Side-chain substitutions in a minibinder against an Azospirillum ribbon-helix-helix protein

The target, a ribbon-helix-helix domain-containing protein from Azospirillum, or possibly one domain of it: MQTLEKATAESTKGANIAMLMSWPMMTARTLPLPDRRARIRLETAVWDGLDAISAIEGRSIRELCGDLDASRSTGASLPSAIRNYVLDYFRKAERMQGL

The starting design, an 85-residue minibinder: NSFSDDEIKAIAKILKELQKILKSIAKKLKKSGGKPSKKDLRLFAKNLKIFLKLFEFFMEANGLPDEYEEVPEDDFDDDEEEEEQ

Predicted complex (target, then binder):
């Protein structure tokens, strides 16, 4: 490395973080909703949870997200609604089954 | 904001392991045939909460953007006009 790269130690944190960010922790998907196509960026683990719910319920991601979009609270974004739905789905299953 | 390089690597490793665990559980849930095991539901819920809290903390502490907003799809909206020509 040349001396112009003397900030290598300082940029090492940036490079490590960039490498972590290039690892698929966040994923964007394009969803064909009834009124628009939505490109939504969420944690890959949240998408994995939504895929699991889709298989459990026998409903497509399109149907689930379409329903969420139609029913979401004023001021709640669709990505936020999806994330909260996934969290609440598994949280409800945990509480009902743990009693 | 003051994480050392070693701490950053350790947190990244934990996040990677949690993601692998969550993906494994999600696969089992997807193969459940609509009757997911209570254990797998509970494990997914627990690990997902831990992952999201740690990931959000890590992103904020390192000044990384975390964009949960819907991305405008202007190109997709305009594609209708071009495709119908």
């Amino acid at each position: 490395m040349q001396t112009l790269e003397k900030a290598t130690a300082e940029s090492t944190k940036g490079a490590n973080i960039a490498m972590l960010m290039s690892w698929p922790m966040m994923t964007a998907r394009t969803l064909p909703l009834p009124d628009r196509r939505a490109r939504i960026r969420l944690e890959t683990a949240v998408w994995d949870g939504l895929d699991a719910i889709s298989a459990i319920e026998g409903r497509s991601i399109r149907e689930l997200c379409g329903d969420l979009d139609a029913s979401r609270s004023t001021g709640a974004s669709l990505p936020s609604a999806i994330r909260n739905y996934v969290l609440d789905y598994f949280r409800k299953a945990e509480r009902m089954q743990g009693l | 904001n003051s994480f050392s390089d070693d701490e950053i690597k350790a947190i990244a490793k934990i996040l990677k392991e949690l993601q692998k665990i969550l993906k494994s559980i999600a696969k089992k849930l997807k193969k459940s045939g609509g009757k997911p095991s209570k254990k797998d539901l509970r494990l997914f819920a627990k690990n997902l909460k831990i992952f999201l809290k740690l990931f959000e903390f890590f992103m904020e502490a390192n000044g990384l953007p975390d964009e949960y907003e819907e991305v405008p799809e202007d190109d997709f909206d305009d594609d209708e006009e071009e495709e119908e020509q």

Binder helices 1 and 2 lie against a largely helical target surface that includes M25, A45, D48, A52, L87 and F90. The binder loop after helix 2 runs along the target strand around R39 and leads into helix 3. All structures and binding effects described here are computed, not measured. Each mutant is made from, and compared with, the best design so far, called the incumbent. Residues belong to the binder unless assigned to the target.

1. F51L/M59Y/D79T is predicted to be neutral, and the starting design remains the incumbent. In helix 2, the smaller L51 keeps target E43 and A45 but loses target M25, while Y59 newly reaches target M21 and M26. T79 stays off the interface. The pose shifts, Y68 loses its hydrogen bond to target E43, and E67 gains a salt bridge to target R83, so gains and losses may cancel.

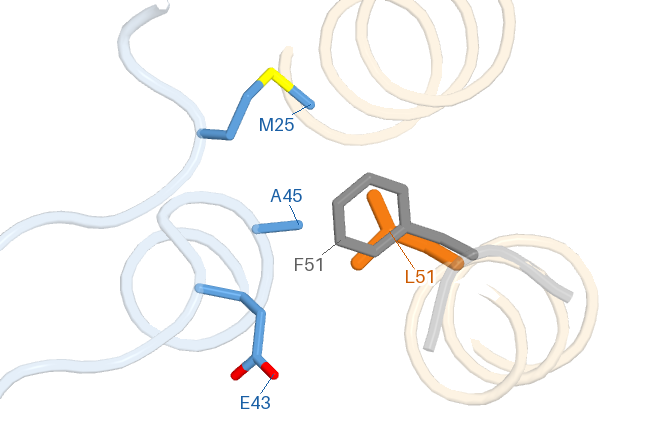
F51L beside target M25, E43 and A45, with the old side chain gray, the new one orange and target residues blue. Each close-up shows one of several predicted models, with close polar atoms joined by dashes; the description keeps to bonds found in a majority of the models.

2. K16L/F44W/F58E is computed to be strongly unfavorable and is discarded. In helix 1, L16 retains target M25 but not W23. In helix 2, W44 adds target A45 and D48 to the phenylalanine's partners, G49 and F90, while E58 only grazes target L20, against which F58 rested. Crowding by the indole and a charge on a nonpolar patch are both plausible causes.

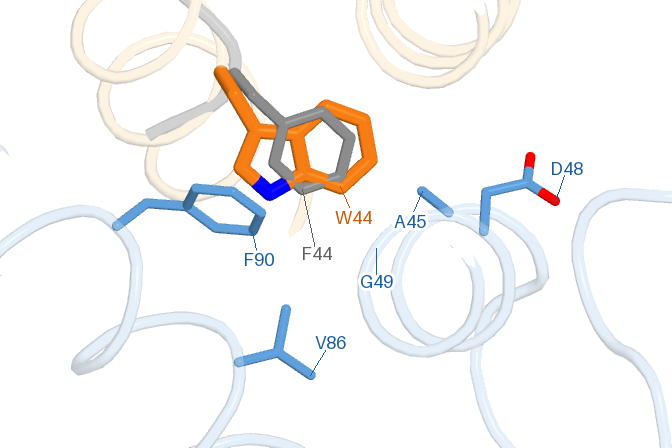
F44W with target A45, D48, G49, V86 and F90.

3. L48W/E70D/E73Q is expected to reduce affinity sharply and is not kept. W48, in helix 2, adds target V46 and V86 to A45 and L87, but neighboring L52 loses target V46 and L87, suggesting displacement by the large ring. In the loop, the shorter D70 gives up the salt bridge to target R36, another possible cost. Position 73 has no stable contact before or after.

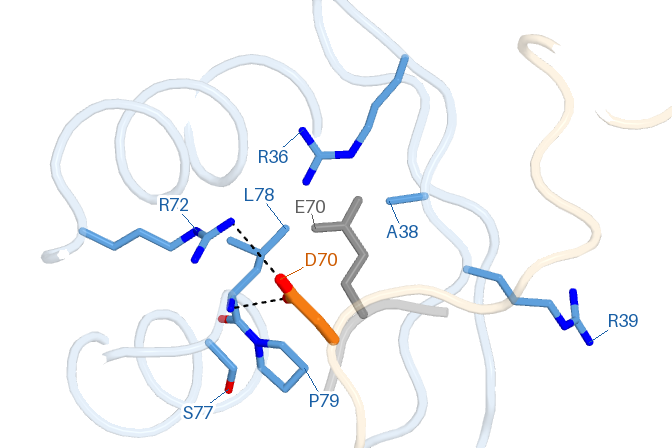
E70D amid target residues including R36, A38, R39 and P79.

4. K16L/E69T/E82L is predicted to be beneficial and becomes the incumbent. L16 again lies on target M25, a suitable partner for a nonpolar side chain, and loses target W23. T69 only brushes target R41 and P79, and L82 in helix 3 makes no lasting contact. Early in helix 1, D5 gains target I17 and I8 gains target G14 and A18, which may explain the improvement. No single substitution can be credited, but K16L alone now seems an unlikely cause of mutant 2's decline.

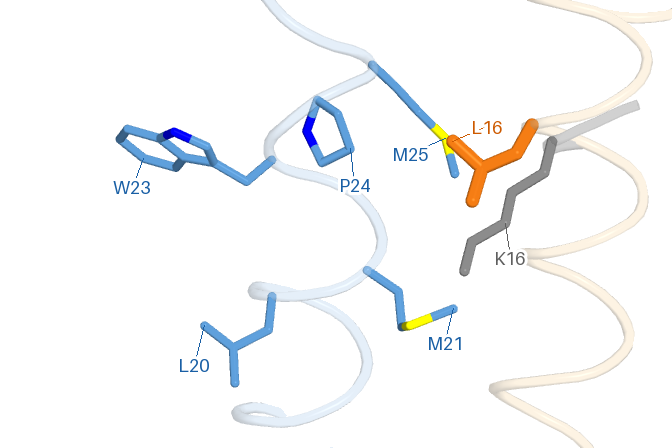
K16L with target L20, M21, W23, P24 and M25.

5. For Q19K/L48I the predicted effect is neutral, and the incumbent stands. K19, in helix 1, preserves the glutamine's hydrogen bond to the backbone of target P24, while its packing moves from target M25 to T44. I48 keeps target A45 and L87 and adds V46. Both substitutions appear to conserve the relevant chemistry, a donor at one position and aliphatic bulk at the other.

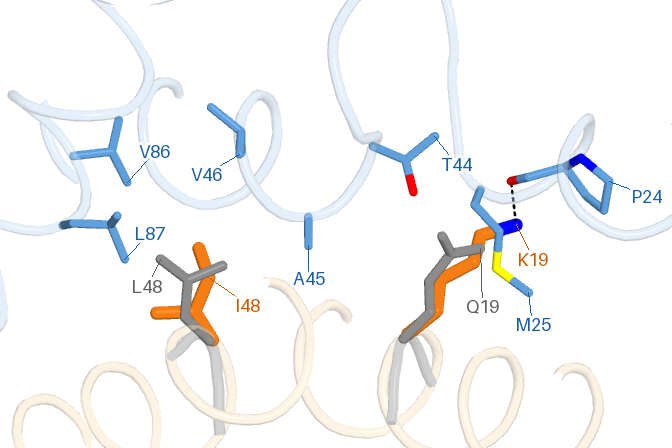
L48I and Q19K with target residues including P24, T44, A45 and L87.

6. D66I/E83D is expected to enhance affinity and is carried forward as the incumbent. In the loop, D66 had no persistent partner, whereas I66 packs against target M26. D83 in helix 3, like the glutamate, stays off the interface. The new hydrophobic contact is the likeliest explanation, although the substitutions are not separated and some packing is lost, including that of R42 on target E94.

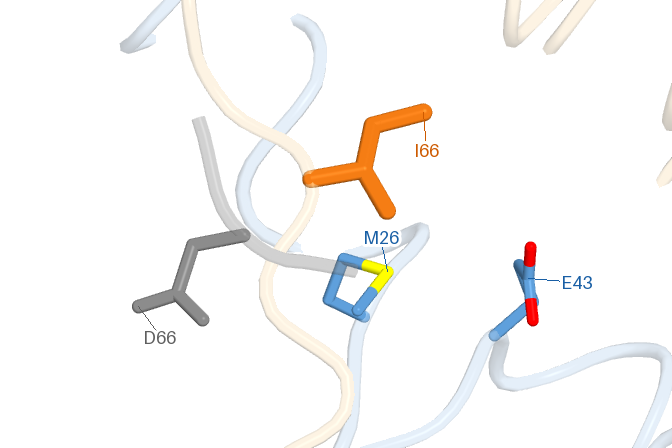
D66I beside target M26 and E43.

7. L29A/L64Y/E73L is predicted to be highly deleterious and is dropped. L29 in helix 1 rested on target A52, I56 and F90, all of which alanine loses. In the loop, Y64 trades target A18 and M19 for I17, and L73 replaces a salt bridge to target R37 with packing. The pose shifts and Q19 loses its hydrogen bond. Vacating the hydrophobic patch is a likely contributor.

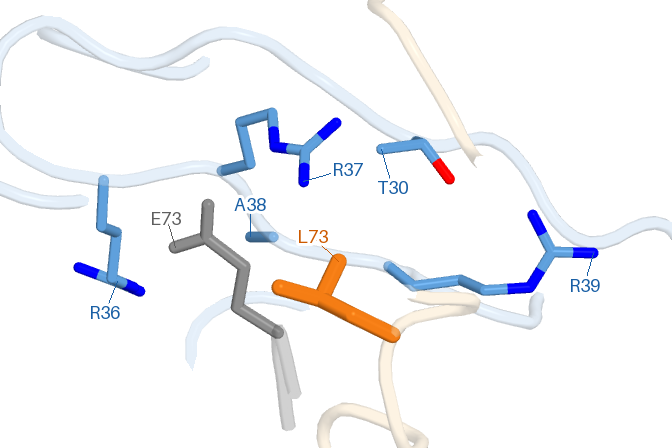
E73L with target T30 and R36 through R39.

8. K9I/L16E/D78E leaves predicted affinity about unchanged and is not adopted. In helix 1, I9 moves from target I17 and M21 to L20, while E16 contacts target W23 and M25, as the original lysine did. Q19 loses its hydrogen bond, and E78 has no stable partner. Position 16 thus seems not to require a hydrophobic residue, perhaps because a long charged side chain can pack through its methylenes.

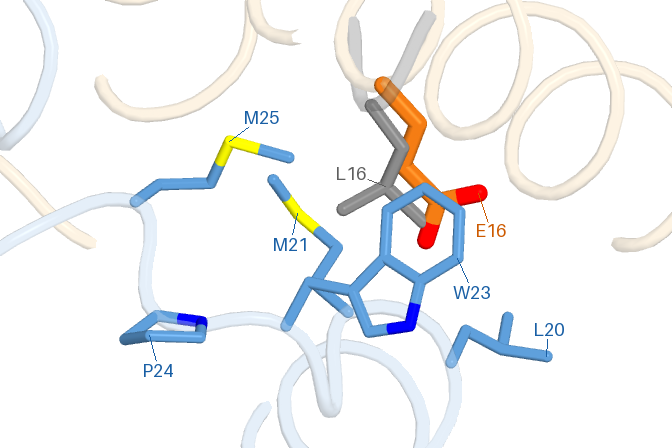
L16E with target L20, M21, W23, P24 and M25.

9. A large reduction in affinity is expected for L41R/L48W, which is set aside. L41 in helix 2 covered target F90 and A93, whereas R41 merely skims target I56 and M96. W48 makes the same contacts as in mutant 3, and L29 loses target F90. Tryptophan at 48 has now accompanied a steep decline twice, though never alone, and the arginine's poor match to a nonpolar surface may also matter.

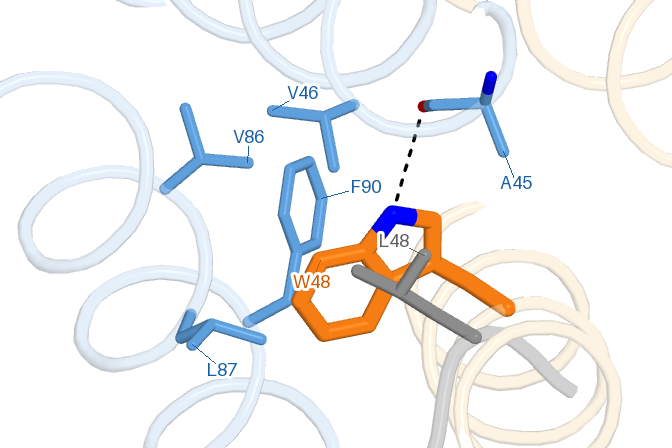
L48W with target A45, V46, V86, L87 and F90.

10. K9L/R42L/E67R is computed to be neither favorable nor unfavorable, so the incumbent is retained. L9 keeps target M21 but loses I17. L42, in helix 2, packs against target E94, which the arginine scarcely reached, and R67 loses the glutamate's marginal loop contacts. Tolerance of these charge changes suggests that the positions are peripheral.

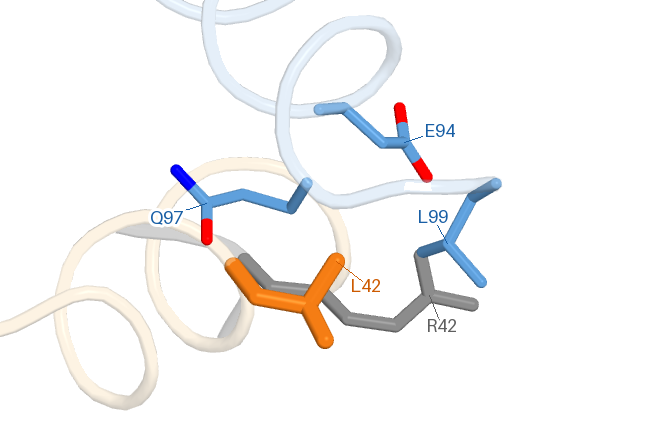
R42L near target E94, Q97 and L99.

11. L41H/R42G is predicted to be neutral and is not taken further. H41 keeps target F90 and A93 and adds Y89, while G42 has only a tenuous contact with target E94. Unlike the arginine of mutant 9, the histidine ring seems able to stand in for leucine on this partly aromatic surface. The side chain at 42 appears dispensable.

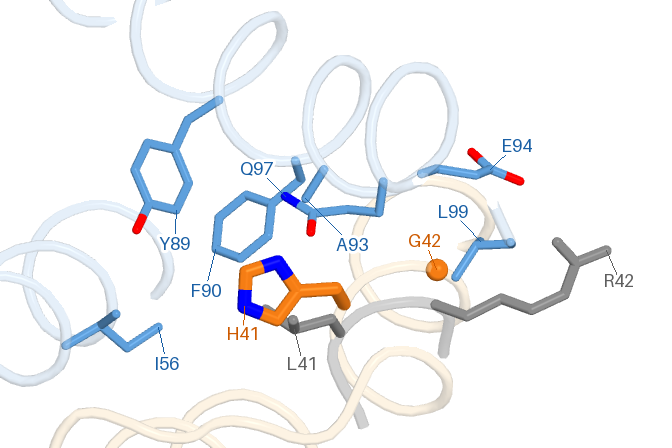
L41H and R42G with target residues including Y89, F90, A93 and E94.

12. No appreciable change in affinity is expected from N62D/E67D, and the incumbent holds. At the end of helix 2, D62 rests on target A18 as the similarly shaped asparagine did. D67 has no stable partner. Small changes elsewhere, such as F55 gaining target S22 and L29 losing target I56, may offset one another.

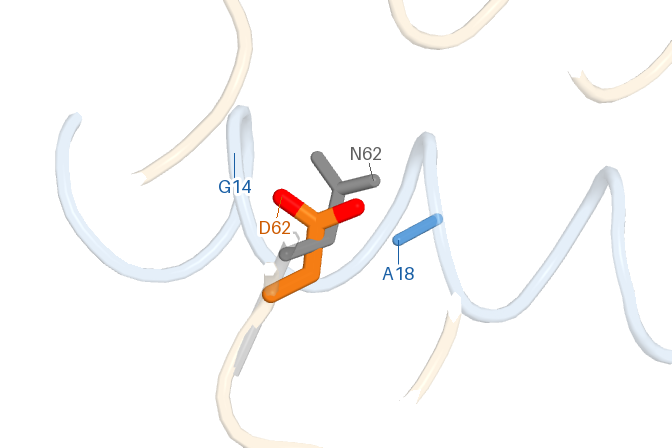
N62D beside target G14 and A18.

13. D5L/L64F is computed to be neutral and does not displace the incumbent. L5 exchanges a salt bridge to target K13 for packing on that lysine, while keeping target I17. F64 retains target M19 and trades A18 for A15. An aromatic ring appears acceptable at 64, so ring size alone probably does not explain mutant 7.

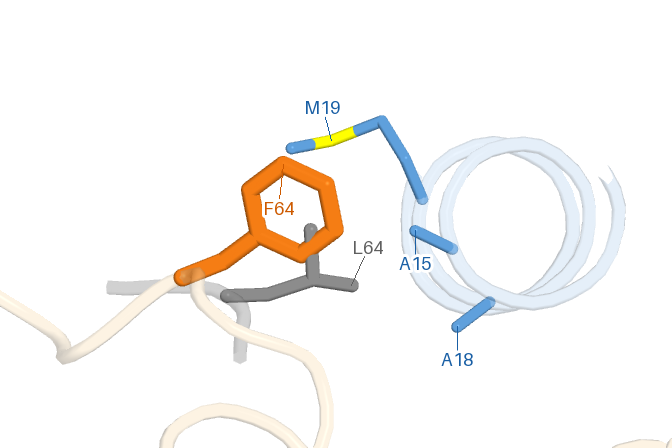
L64F with target A15, A18 and M19.

14. L15P/F44L/F55Y is computed to be very unfavorable and is discarded. The complex cannot be modelled with confidence, so the new contacts are unknown. Previously, L15 lay on target M25, F44 on target G49 and F90, and F55 on target M25, M26 and E43. Proline may disrupt helix 1, but the smaller L44 or the hydroxyl of Y55 could also be responsible.

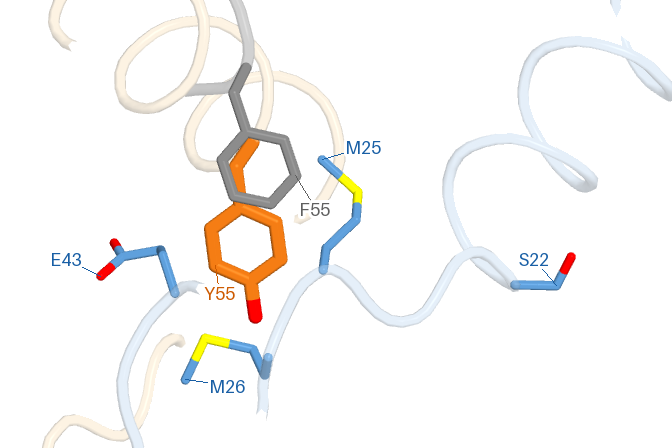
F55Y with target S22, M25, M26 and E43.

15. I8K/I14K/F76P is predicted to be deleterious and is not retained. K8 loses the isoleucine's packing on target G14, I17 and A18, and P76 loses the phenylalanine's hold on target T30, R37, A38 and R39. Position 14 has no lasting contact in either form. Nonpolar contacts disappear at both ends of the interface, and either loss could account for the result.

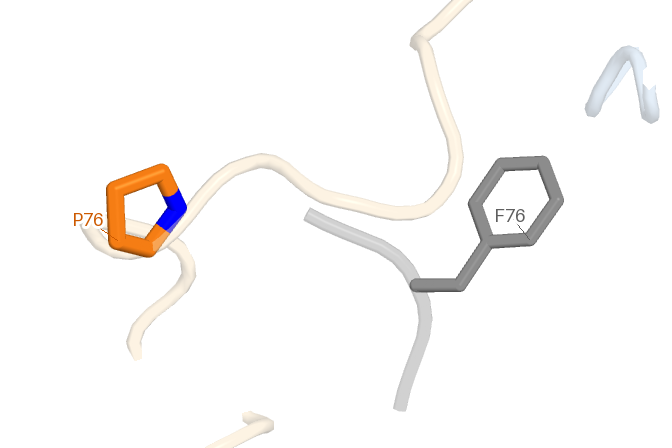
F76P, with the old binder laid onto the new pose and no target residue close enough to be drawn.

16. The predicted effect of I8V/L48F is neutral, leaving the incumbent in place. V8 keeps target I17 and A18, losing G14. F48 contacts target A45, V46, V86 and L87, exactly as tryptophan did, and L52 loses target V46. Any penalty for W48 would therefore seem to come from its greater size or polar ring nitrogen, since contacts alone do not distinguish the two.

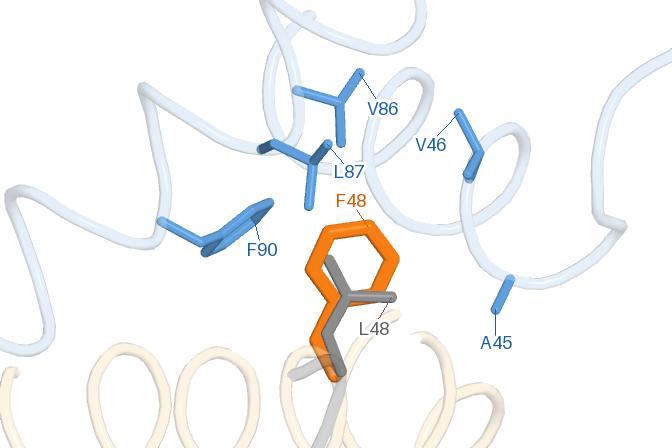
L48F with target A45, V46, V86, L87 and F90.

17. K23H/P36I/E73T is expected neither to enhance nor to reduce affinity and is not carried forward. In helix 1, H23 replaces the salt bridge to target D48 with a hydrogen bond. I36, between the helices, keeps the proline's contact with target I56. T73 loses the salt bridge to target R37, which suggests that this ion pair is not the main loss in mutant 7.

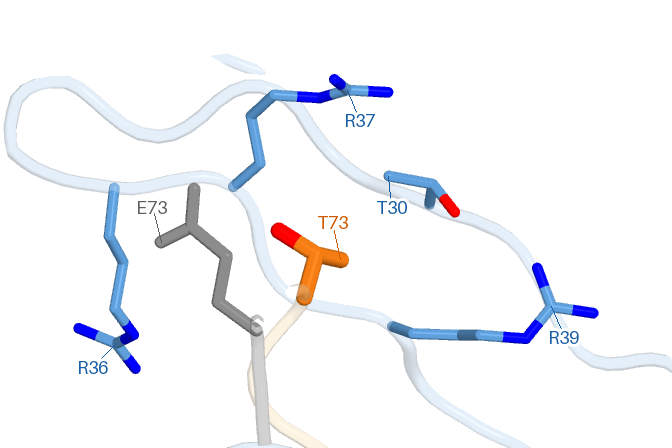
E73T with target T30, R36, R37 and R39.

18. K13M/E84Q is predicted to be neutral, and the incumbent is kept. M13 in helix 1 settles against target M21, which the lysine hardly reached, while position 84 stays off the interface. The added nonpolar contact may be too peripheral to matter.

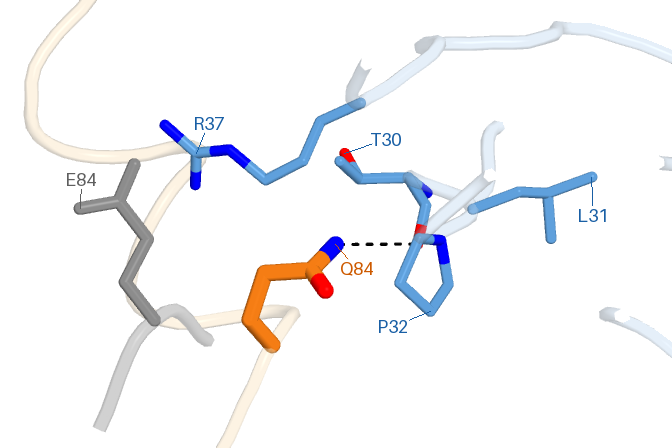
E84Q, with the old binder laid onto the new pose, and target T30, L31, P32 and R37.

The best design overall is mutant 6, which carries K16L/D66I/E69T/E82L/E83D and has a confidently predicted interface that is expected to bind better than the start: NSFSDDEIKAIAKILLELQKILKSIAKKLKKSGGKPSKKDLRLFAKNLKIFLKLFEFFMEANGLPIEYTEVPEDDFDDDEELDEQ

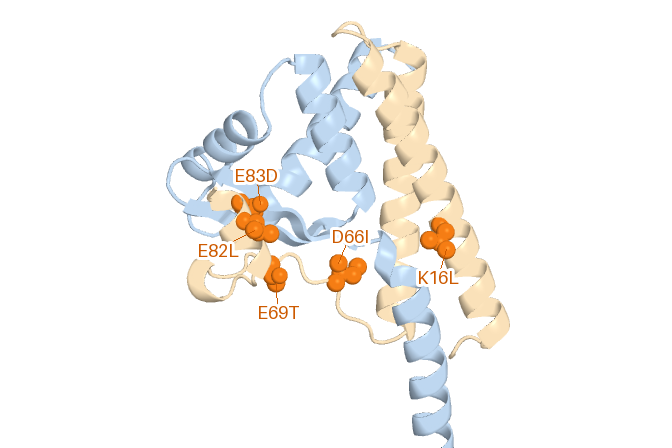
The final complex, with the target pale blue, the binder pale orange and side chains that differ from the start as orange spheres.

The predictions favor a broad hydrophobic interface, although the grouped substitutions make each positional preference an inference. L29, L41 and F44 surround target F90, while L48 and L52 cover the surface formed by target A45, V46 and L87. Position 48 accepts leucine, isoleucine or phenylalanine, and 41 accepts leucine or histidine. L15, F51, F55 and I66 pack around target M25 and M26. The ends are best held by a branched aliphatic residue at 8, against target I17 and A18, and phenylalanine at 76, against the target strand.

The favored polar contacts are a donor at 23 for target D48, Y68 bonded to target E43 and R83, and E70 paired with target R36, alongside backbone bonds from T69 and V71 to target R41 and R39. Positions 9, 16, 42 and 67 tolerate varied chemistry. The predictions argue against tryptophan at 44 or 48, alanine at 29, proline at 15 or 76, and charged replacements for the nonpolar residues at 8, 41 and 58.